Sequence changes in a minibinder against an archaeal PadR domain protein

The target was an archaeal transcription regulator PadR N-terminal domain-containing protein.

Target sequence: MTEDPKKQFVQRISRSFLDILILRLIQAEPMWGYKIIKKTESLFEIKLRHGAIYPLLNTLEAEGYARSEKITKKGRIRKVYEITPKGIQLIDAYHEVLKEQLEKLDLQKEA

Starting minibinder sequence: QSPEEQAIERIAMLVEGLQALVKGGPKRMLKLTQYLLERLEEKTDKRIKASTSPKNKRILKALYRKIIKLKAEVEEALRQQ

Structure prediction before any mutation:
Amino acid sequence: MTEDPKKQFVQRISRSFLDILILRLIQAEPMWGYKIIKKTESLFEIKLRHGAIYPLLNTLEAEGYARSEKITKKGRIRKVYEITPKGIQLIDAYHEVLKEQLEKLDLQKEA
Amino acid sequence: QSPEEQAIERIAMLVEGLQALVKGGPKRMLKLTQYLLERLEEKTDKRIKASTSPKNKRILKALYRKIIKLKAEVEEALRQQ
């Protein structure tokens, strides 16, 4: 069953924005991974598995866009994630890319 | 794929990308998001008015409604600043 190419395109761009979604959420407040999953699913009407989110969080931390601290809460160890200055710079660059894409709608010539 | 269909895909991508930015963050970034949503609304409206395809017009109107919703969300977030 082959999906419509337009649907595949939309799905691909939604997935590529996931890093920014996560960084924006933890920019608003530091939070633990399960809360990131719940908020992302609620905000963007997508289903996420724990196996999809935690590798992204690990990558964001390894690249310096986020950092984490282990805390004990109600007898459980949880990693709390927050954004770094480098992560904030990435969100700024994301805004600039969206601005550039919007301007291409202005510069588009008739075929 | 027609130029109109290409524009529709770009508008859809911009809607998804801006949706990530309507809540949280500093006032400066919310204002930037608001500006981009206003520009996107204007461009989408022009495309609706220019379209001669009933199918594409419906898609553009659906995207337009999403843009209006996102504008309201960013306005609310700014009021809470």
């Amino acid at each position: 069953m082959t999906e419509d190419p337009k649907k595949q395109f939309v799905q691909r761009i939604s997935r590529s924005f996931l890093d920014i979604l996560i960084l924006r959420l933890i920019q608003a407040e530091p939070m633990w991974g399960y809360k990131i999953i719940k908020k992302t699913e609620s905000l963007f009407e997508i289903k996420l598995r724990h196996g999809a989110i935690y590798p992204l969080l690990n990558t964001l931390e390894a690249e310096g866009y986020a950092r984490s601290e282990k805390i004990t809460k109600k007898g459980r160890i949880r990693k709390v994630y927050e954004i770094t200055p480098k992560g904030i710079q990435l969100i700024d660059a994301y805004h600039e890319v969206l601005k550039e894409q919007l301007e291409k709608l202005d510069l588009q010539k008739e075929a | 794929q027609s130029p109109e269909e290409q524009a529709i895909e770009r508008i859809a991508m911009l809607v998804e990308g801006l949706q990530a930015l309507v809540k949280g963050g500093p006032k400066r970034m919310l204002k930037l998001t608001q500006y981009l949503l206003e520009r996107l609304e204007e461009k989408t409206d022009k495309r609706i008015k220019a379209s001669t395809s009933p199918k594409n017009k419906r898609i553009l109107k659906a995207l337009y409604r999403k843009i209006i919703k996102l504008k309201a969300e960013v306005e609310e977030a700014l009021r809470q600043q």

No binding measurements enter this account; every structure and effect was predicted.

The first trial made the binder mutations Leu14Trp/Ala20Tyr in the first helix, where Leu14 lay against the target's Leu98, Gln101 and Leu102, and Ala20 against its Leu21. With these made, predicted recognition of the target deteriorated sharply. The variant could not be placed reliably. One or both aromatic rings may have been too bulky, but their effects could not be separated.

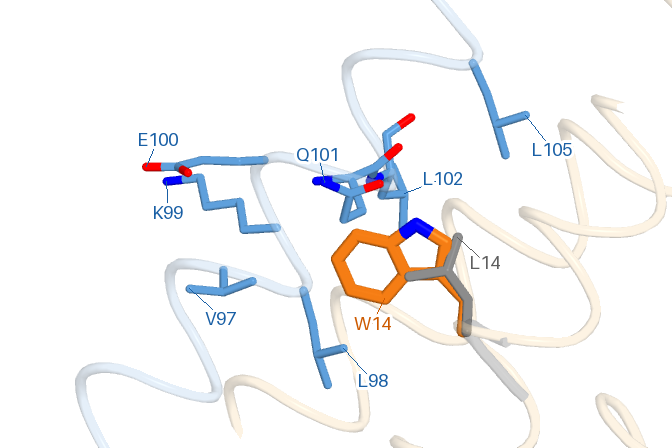
Leu14Trp overlaid on the earlier pose near target Leu98, Gln101 and Leu102, with the old side chain gray, the new one orange and target residues blue. The close-ups each come from a single predicted structure, whose polar contacts are dashed; a bond that most other predictions lack is treated as absent in the text.

Ala7Gln lengthened a first-helix residue that only grazed the target's Leu105. The predicted verdict for binding was essentially no change. Gln7 met Leu105 and hydrogen-bonded to target Gln108, while binder Met29 lost contact with target Ile91. A bond at the exposed rim probably added little over bonding to water.

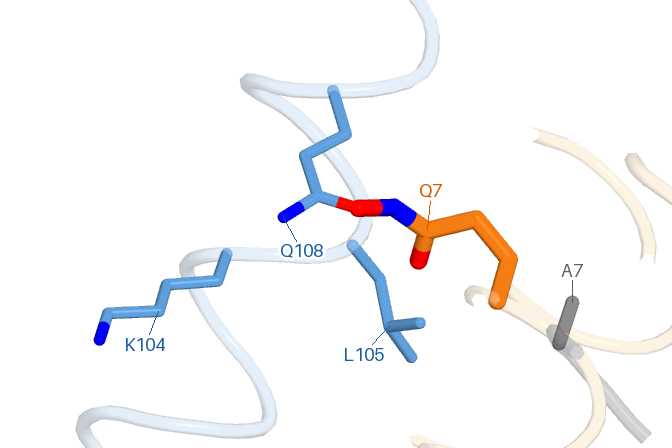
Ala7Gln beside target Lys104, Leu105 and Gln108.

Arg39Pro replaced a second-helix residue resting on the target's Leu102. The predicted affinity trailed that of the working design by a wide margin, and no dependable binding arrangement emerged. Proline lacks a backbone amide hydrogen and, in mid-helix, probably distorted the scaffold.

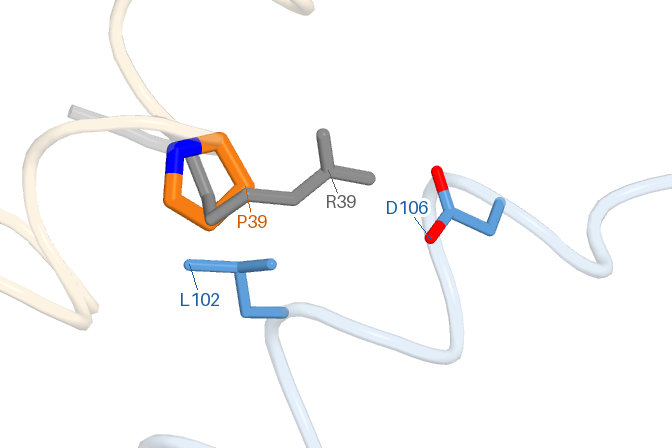
Arg39Pro superimposed on the earlier pose near target Leu102 and Asp106.

Farther along that helix, Arg47Tyr changed a residue in marginal contact with the target's Leu105 and Gln108. The mutation was predicted to stabilize the complex and was carried forward. Tyr47 lay against target Leu105 and Leu107, and binder Lys43 exchanged its salt bridge with target Asp106 for a hydrogen bond to the Leu105 backbone. The ring probably covered these leucines better than a flexible, charged side chain.

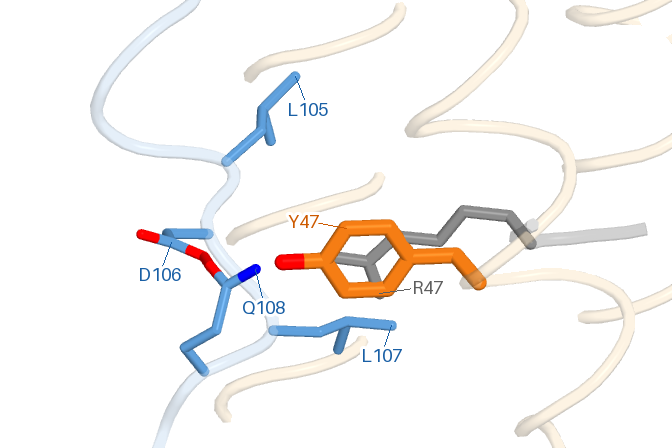
Arg47Tyr with target Leu105, Asp106, Leu107 and Gln108.

Glu16Ala shortened a first-helix residue that brushed the target's Phe17. Following this mutation, the binder was predicted to bind about as strongly as before. Ala16 settled against Phe17, while binder Met29 lost contact with target His95. The carboxylate appeared dispensable.

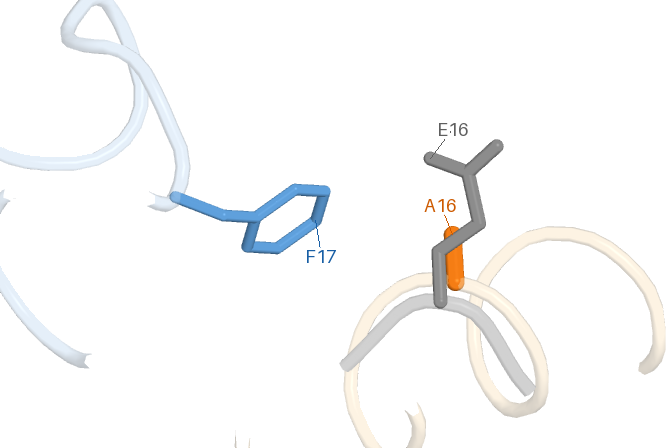
Glu16Ala next to target Phe17.

Leu14Glu placed an acid where the binder's leucine nestled among target Leu98, Gln101, Leu102 and Leu105. The variant was predicted to be a far worse binder than the working design, and its position on the target was uncertain. Burying a charge among leucines was probably too costly. Together with the first trial, this suggested a need for a nonpolar side chain of moderate size.

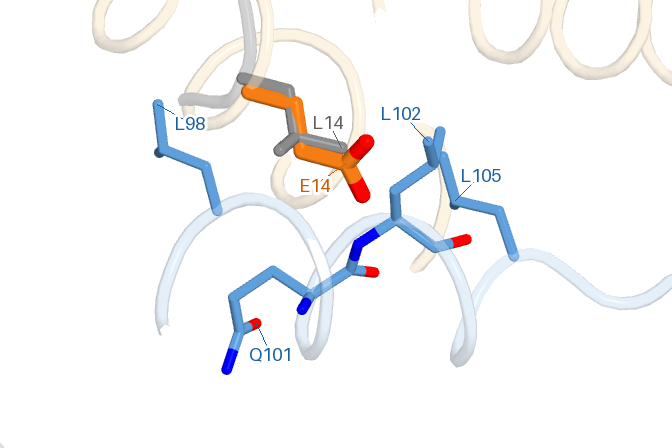
Leu14Glu laid onto the earlier pose among target Leu98, Gln101, Leu102 and Leu105.

Met29Gln altered a residue early in the second helix that leaned on the target's His95. Predicted recognition improved, and the variant became the working design. Gln29 hydrogen-bonded to target Arg24, Gln27 and Asp92 and touched Ile91, although binder Gly24 lost its backbone bond to Arg24. An amide, which both donates and accepts hydrogen bonds, seemed to suit this polar patch better than methionine.

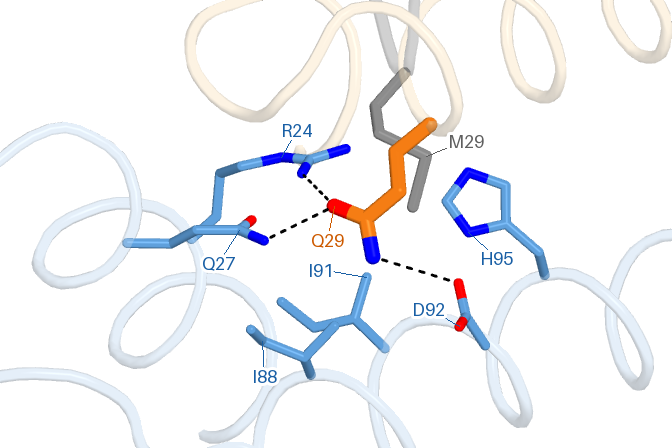
Met29Gln surrounded by target Arg24, Gln27, Ile91, Asp92 and His95.

Gly25Arg added a side chain to the loop between the binder's first two helices, where glycine skimmed target Arg24, Gln27 and Ala28. The predicted verdict was impairment. Arg25 found no lasting partner, and binder Gln29 lost its bond to target Gln27. The turn may have needed glycine's conformational freedom.

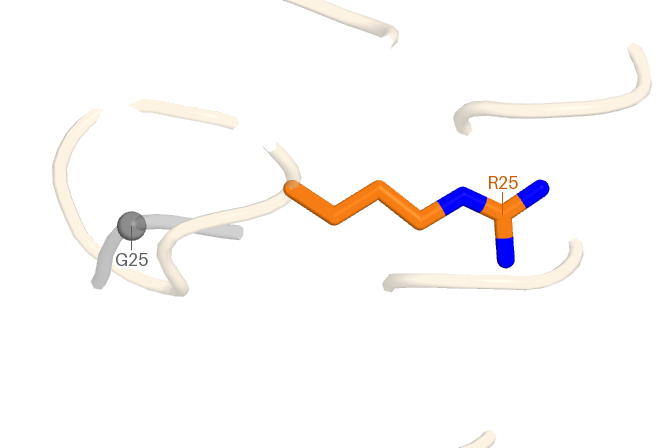
Gly25Arg with the old binder laid onto the new pose and no target residue near enough to draw.

Pro26Ser/Lys43Val changed the loop proline touching target Gln27 and the lysine that lay along target Leu102 and Leu105 and bonded to the latter's backbone. The predicted affinity fell far below that of the working design. Ser26 made no persistent contact, and Val43 reached only Leu105. Binder Leu36 and Tyr47 lost target Leu102 and Leu107, respectively, though Arg39 gained a salt bridge to target Asp106 and Tyr47 met target Lys109. A looser loop, poorer coverage of the leucines, or both could have been responsible.

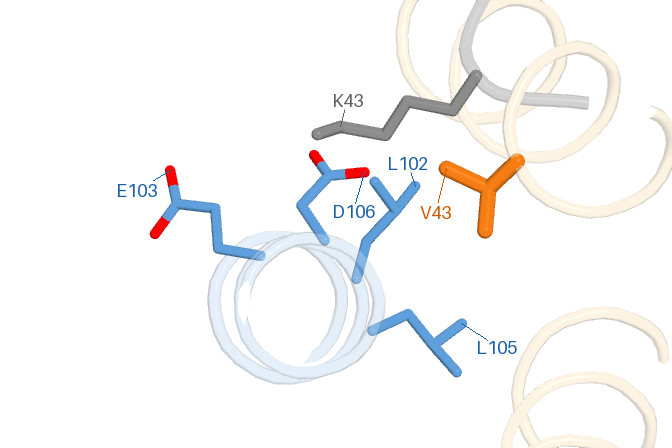
Lys43Val near target Leu102, Leu105 and Asp106.

Leu18Ile/Leu40Trp altered a first-helix leucine resting on target Leu98 and a second-helix leucine at the fringe of target Leu102 and Leu105. The pair was predicted to destabilize the complex severely, and no trustworthy placement was obtained. Isoleucine's branching near the backbone or tryptophan's bulk may have upset the fit of the helices; neither was tried alone.

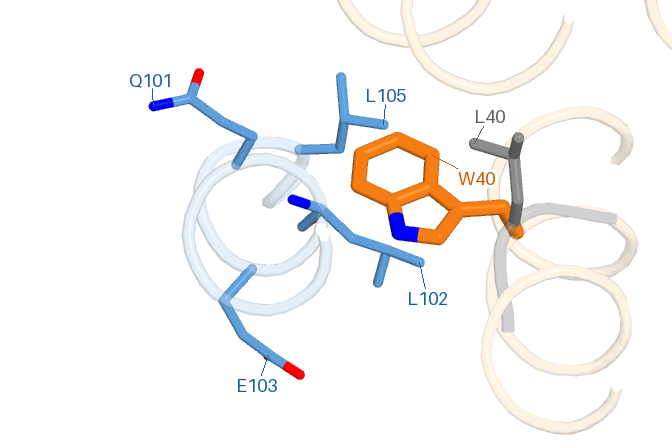
Leu40Trp overlaid on the earlier pose near target Gln101, Leu102 and Leu105.

In Gly17Pro/Leu18Gln, the binder's glycine had made a backbone hydrogen bond to target Tyr94, and its leucine had contacted target Leu98. Following these mutations, the binder was predicted to bind much more weakly. Pro17 touched target Ile13 and Phe17 instead, and Gln18 only grazed Tyr94 and Leu98. Among other shifts, binder Leu21 lost target His95 and Gln29 lost its bond to target Asp92. Proline may have displaced the helix, while glutamine probably suited the nonpolar surface poorly.

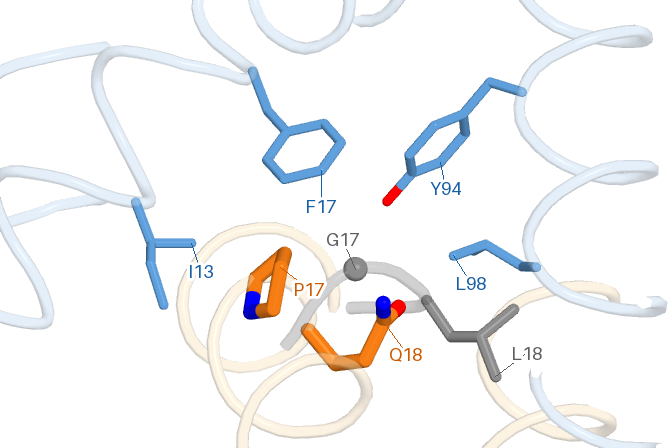
Gly17Pro/Leu18Gln with target Ile13, Phe17, Tyr94 and Leu98.

Pro26Asn/Thr33Asn replaced the proline against target Gln27 and a second-helix threonine hydrogen-bonded to target His95. The variant was predicted to be a worse binder than the working design. Asn33 kept the bond, but Asn26 scarcely reached Gln27; binder Gln29 also lost its bond to target Asp92, and Leu36 its contact with target Leu102. Both variants lacking Pro26 thus fared poorly, suggesting that it braced the loop, although each carried a second mutation.

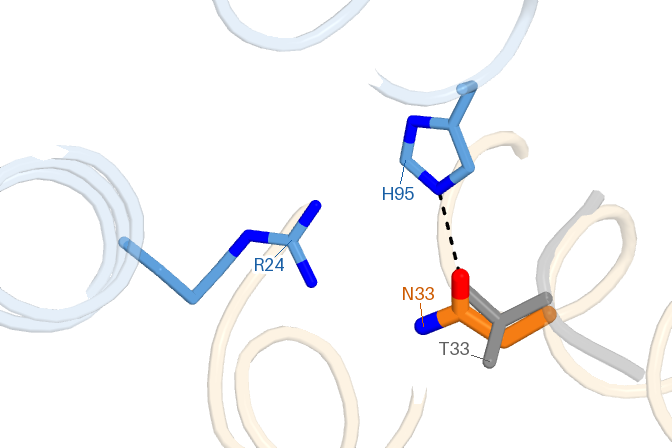
Thr33Asn beside target Arg24 and His95.

Arg10His changed a first-helix residue that hydrogen-bonded to target Gln101 and lay against Leu105 and the like-charged Lys104. Predicted recognition continued essentially unaltered. His10 bonded to Gln101, including its backbone, and retained Leu105. Relief from repulsion may have offset the lost contact with Lys104.

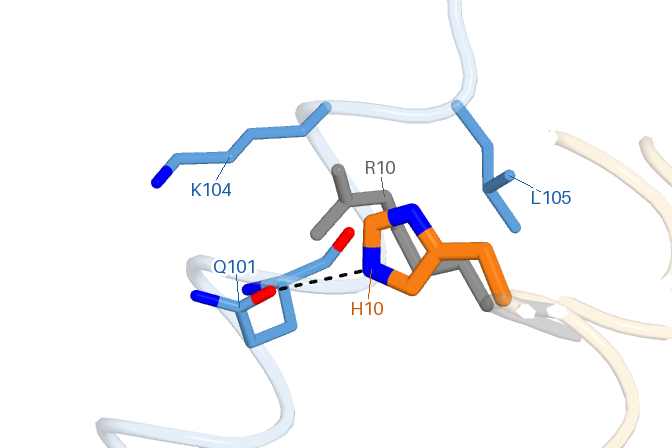
Arg10His with target Gln101, Lys104 and Leu105.

Lys46Arg exchanged basic residues at a second-helix position just within reach of target Leu107. The predicted verdict was no appreciable change. Arg46 remained equally peripheral, which probably explained why the exchange mattered so little.

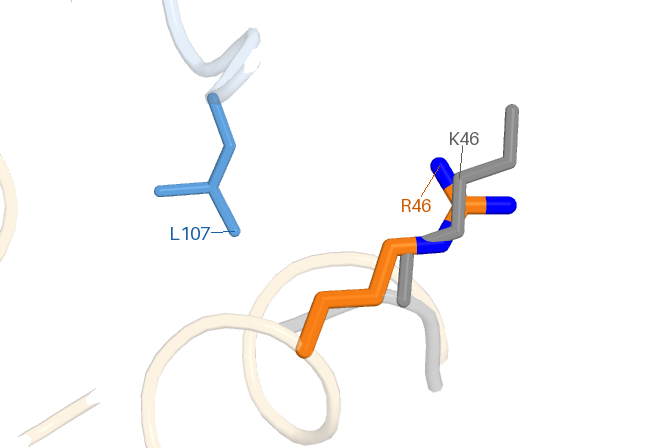
Lys46Arg near target Leu107.

Arg10Phe returned to the arginine bonded to target Gln101 and adjoining Lys104 and Leu105. The predicted affinity trailed that of the working design. Phe10 touched Gln101 and Leu105 without hydrogen bonding; binder Lys43 lost its bond to the Leu105 backbone, while Leu40 gained contact with target Leu102. Since histidine was tolerated, the position seemed to need a hydrogen-bonding group more than a charge.

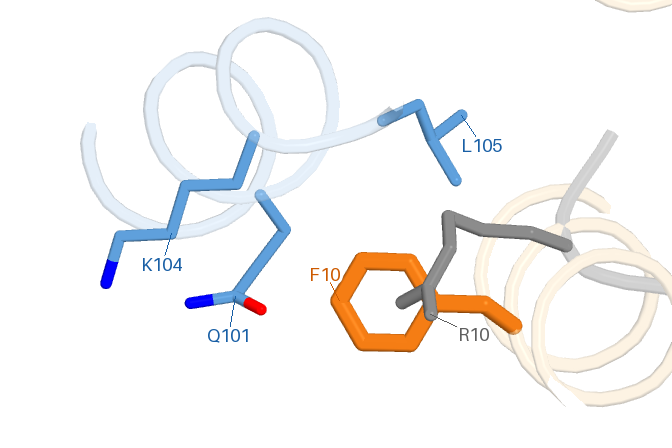
Arg10Phe with target Gln101, Lys104 and Leu105.

Gln19Lys/Ala20Pro fell near the end of the first helix, where glutamine had no consistent partner and alanine touched target Leu21. The pair was predicted to stabilize the complex and was retained. Both new residues contacted target Phe44, and Pro20 kept Leu21. Lysine's aliphatic stem and proline's ring probably extended the nonpolar interface, with proline easier to accommodate near a helix end. Their separate contributions remained unknown.

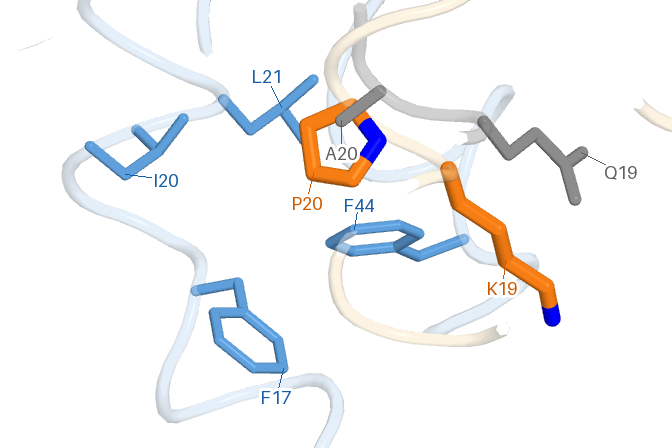
Gln19Lys/Ala20Pro with target Phe17, Ile20, Leu21 and Phe44.

The best design overall combined Gln19Lys/Ala20Pro/Met29Gln/Arg47Tyr. Its interface was modelled with confidence, and it was predicted to bind far better than the starting design.

Final sequence: QSPEEQAIERIAMLVEGLKPLVKGGPKRQLKLTQYLLERLEEKTDKYIKASTSPKNKRILKALYRKIIKLKAEVEEALRQQ

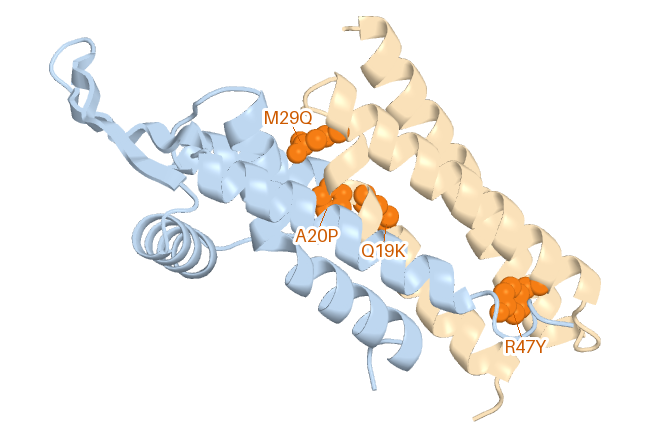
The final complex, with the target pale blue, the binder pale orange and side chains differing from the start as orange spheres.

Overall, the predictions favored nonpolar coverage of the target's Leu98, Leu102 and Leu105, supplied by binder Leu14, Leu18, Leu36, the stem of Lys43 and the ring of Tyr47. They also favored the Lys19/Pro20 pair against target Leu21 and Phe44. Polar sites called for hydrogen-bonding partners: glutamine at binder position 29 for target Arg24, Gln27 and Asp92, and arginine or histidine at position 10 for target Gln101. Binder positions 7, 16 and 46 tolerated the changes tried. The predictions argued against an acid at position 14, phenylalanine at 10, proline at 39 and replacement of Gly25. Less certainly, because the evidence came from paired mutations, they also disfavored large aromatics at 14, 20 or 40, shortening Lys43 and replacing Gly17, Leu18 or Pro26.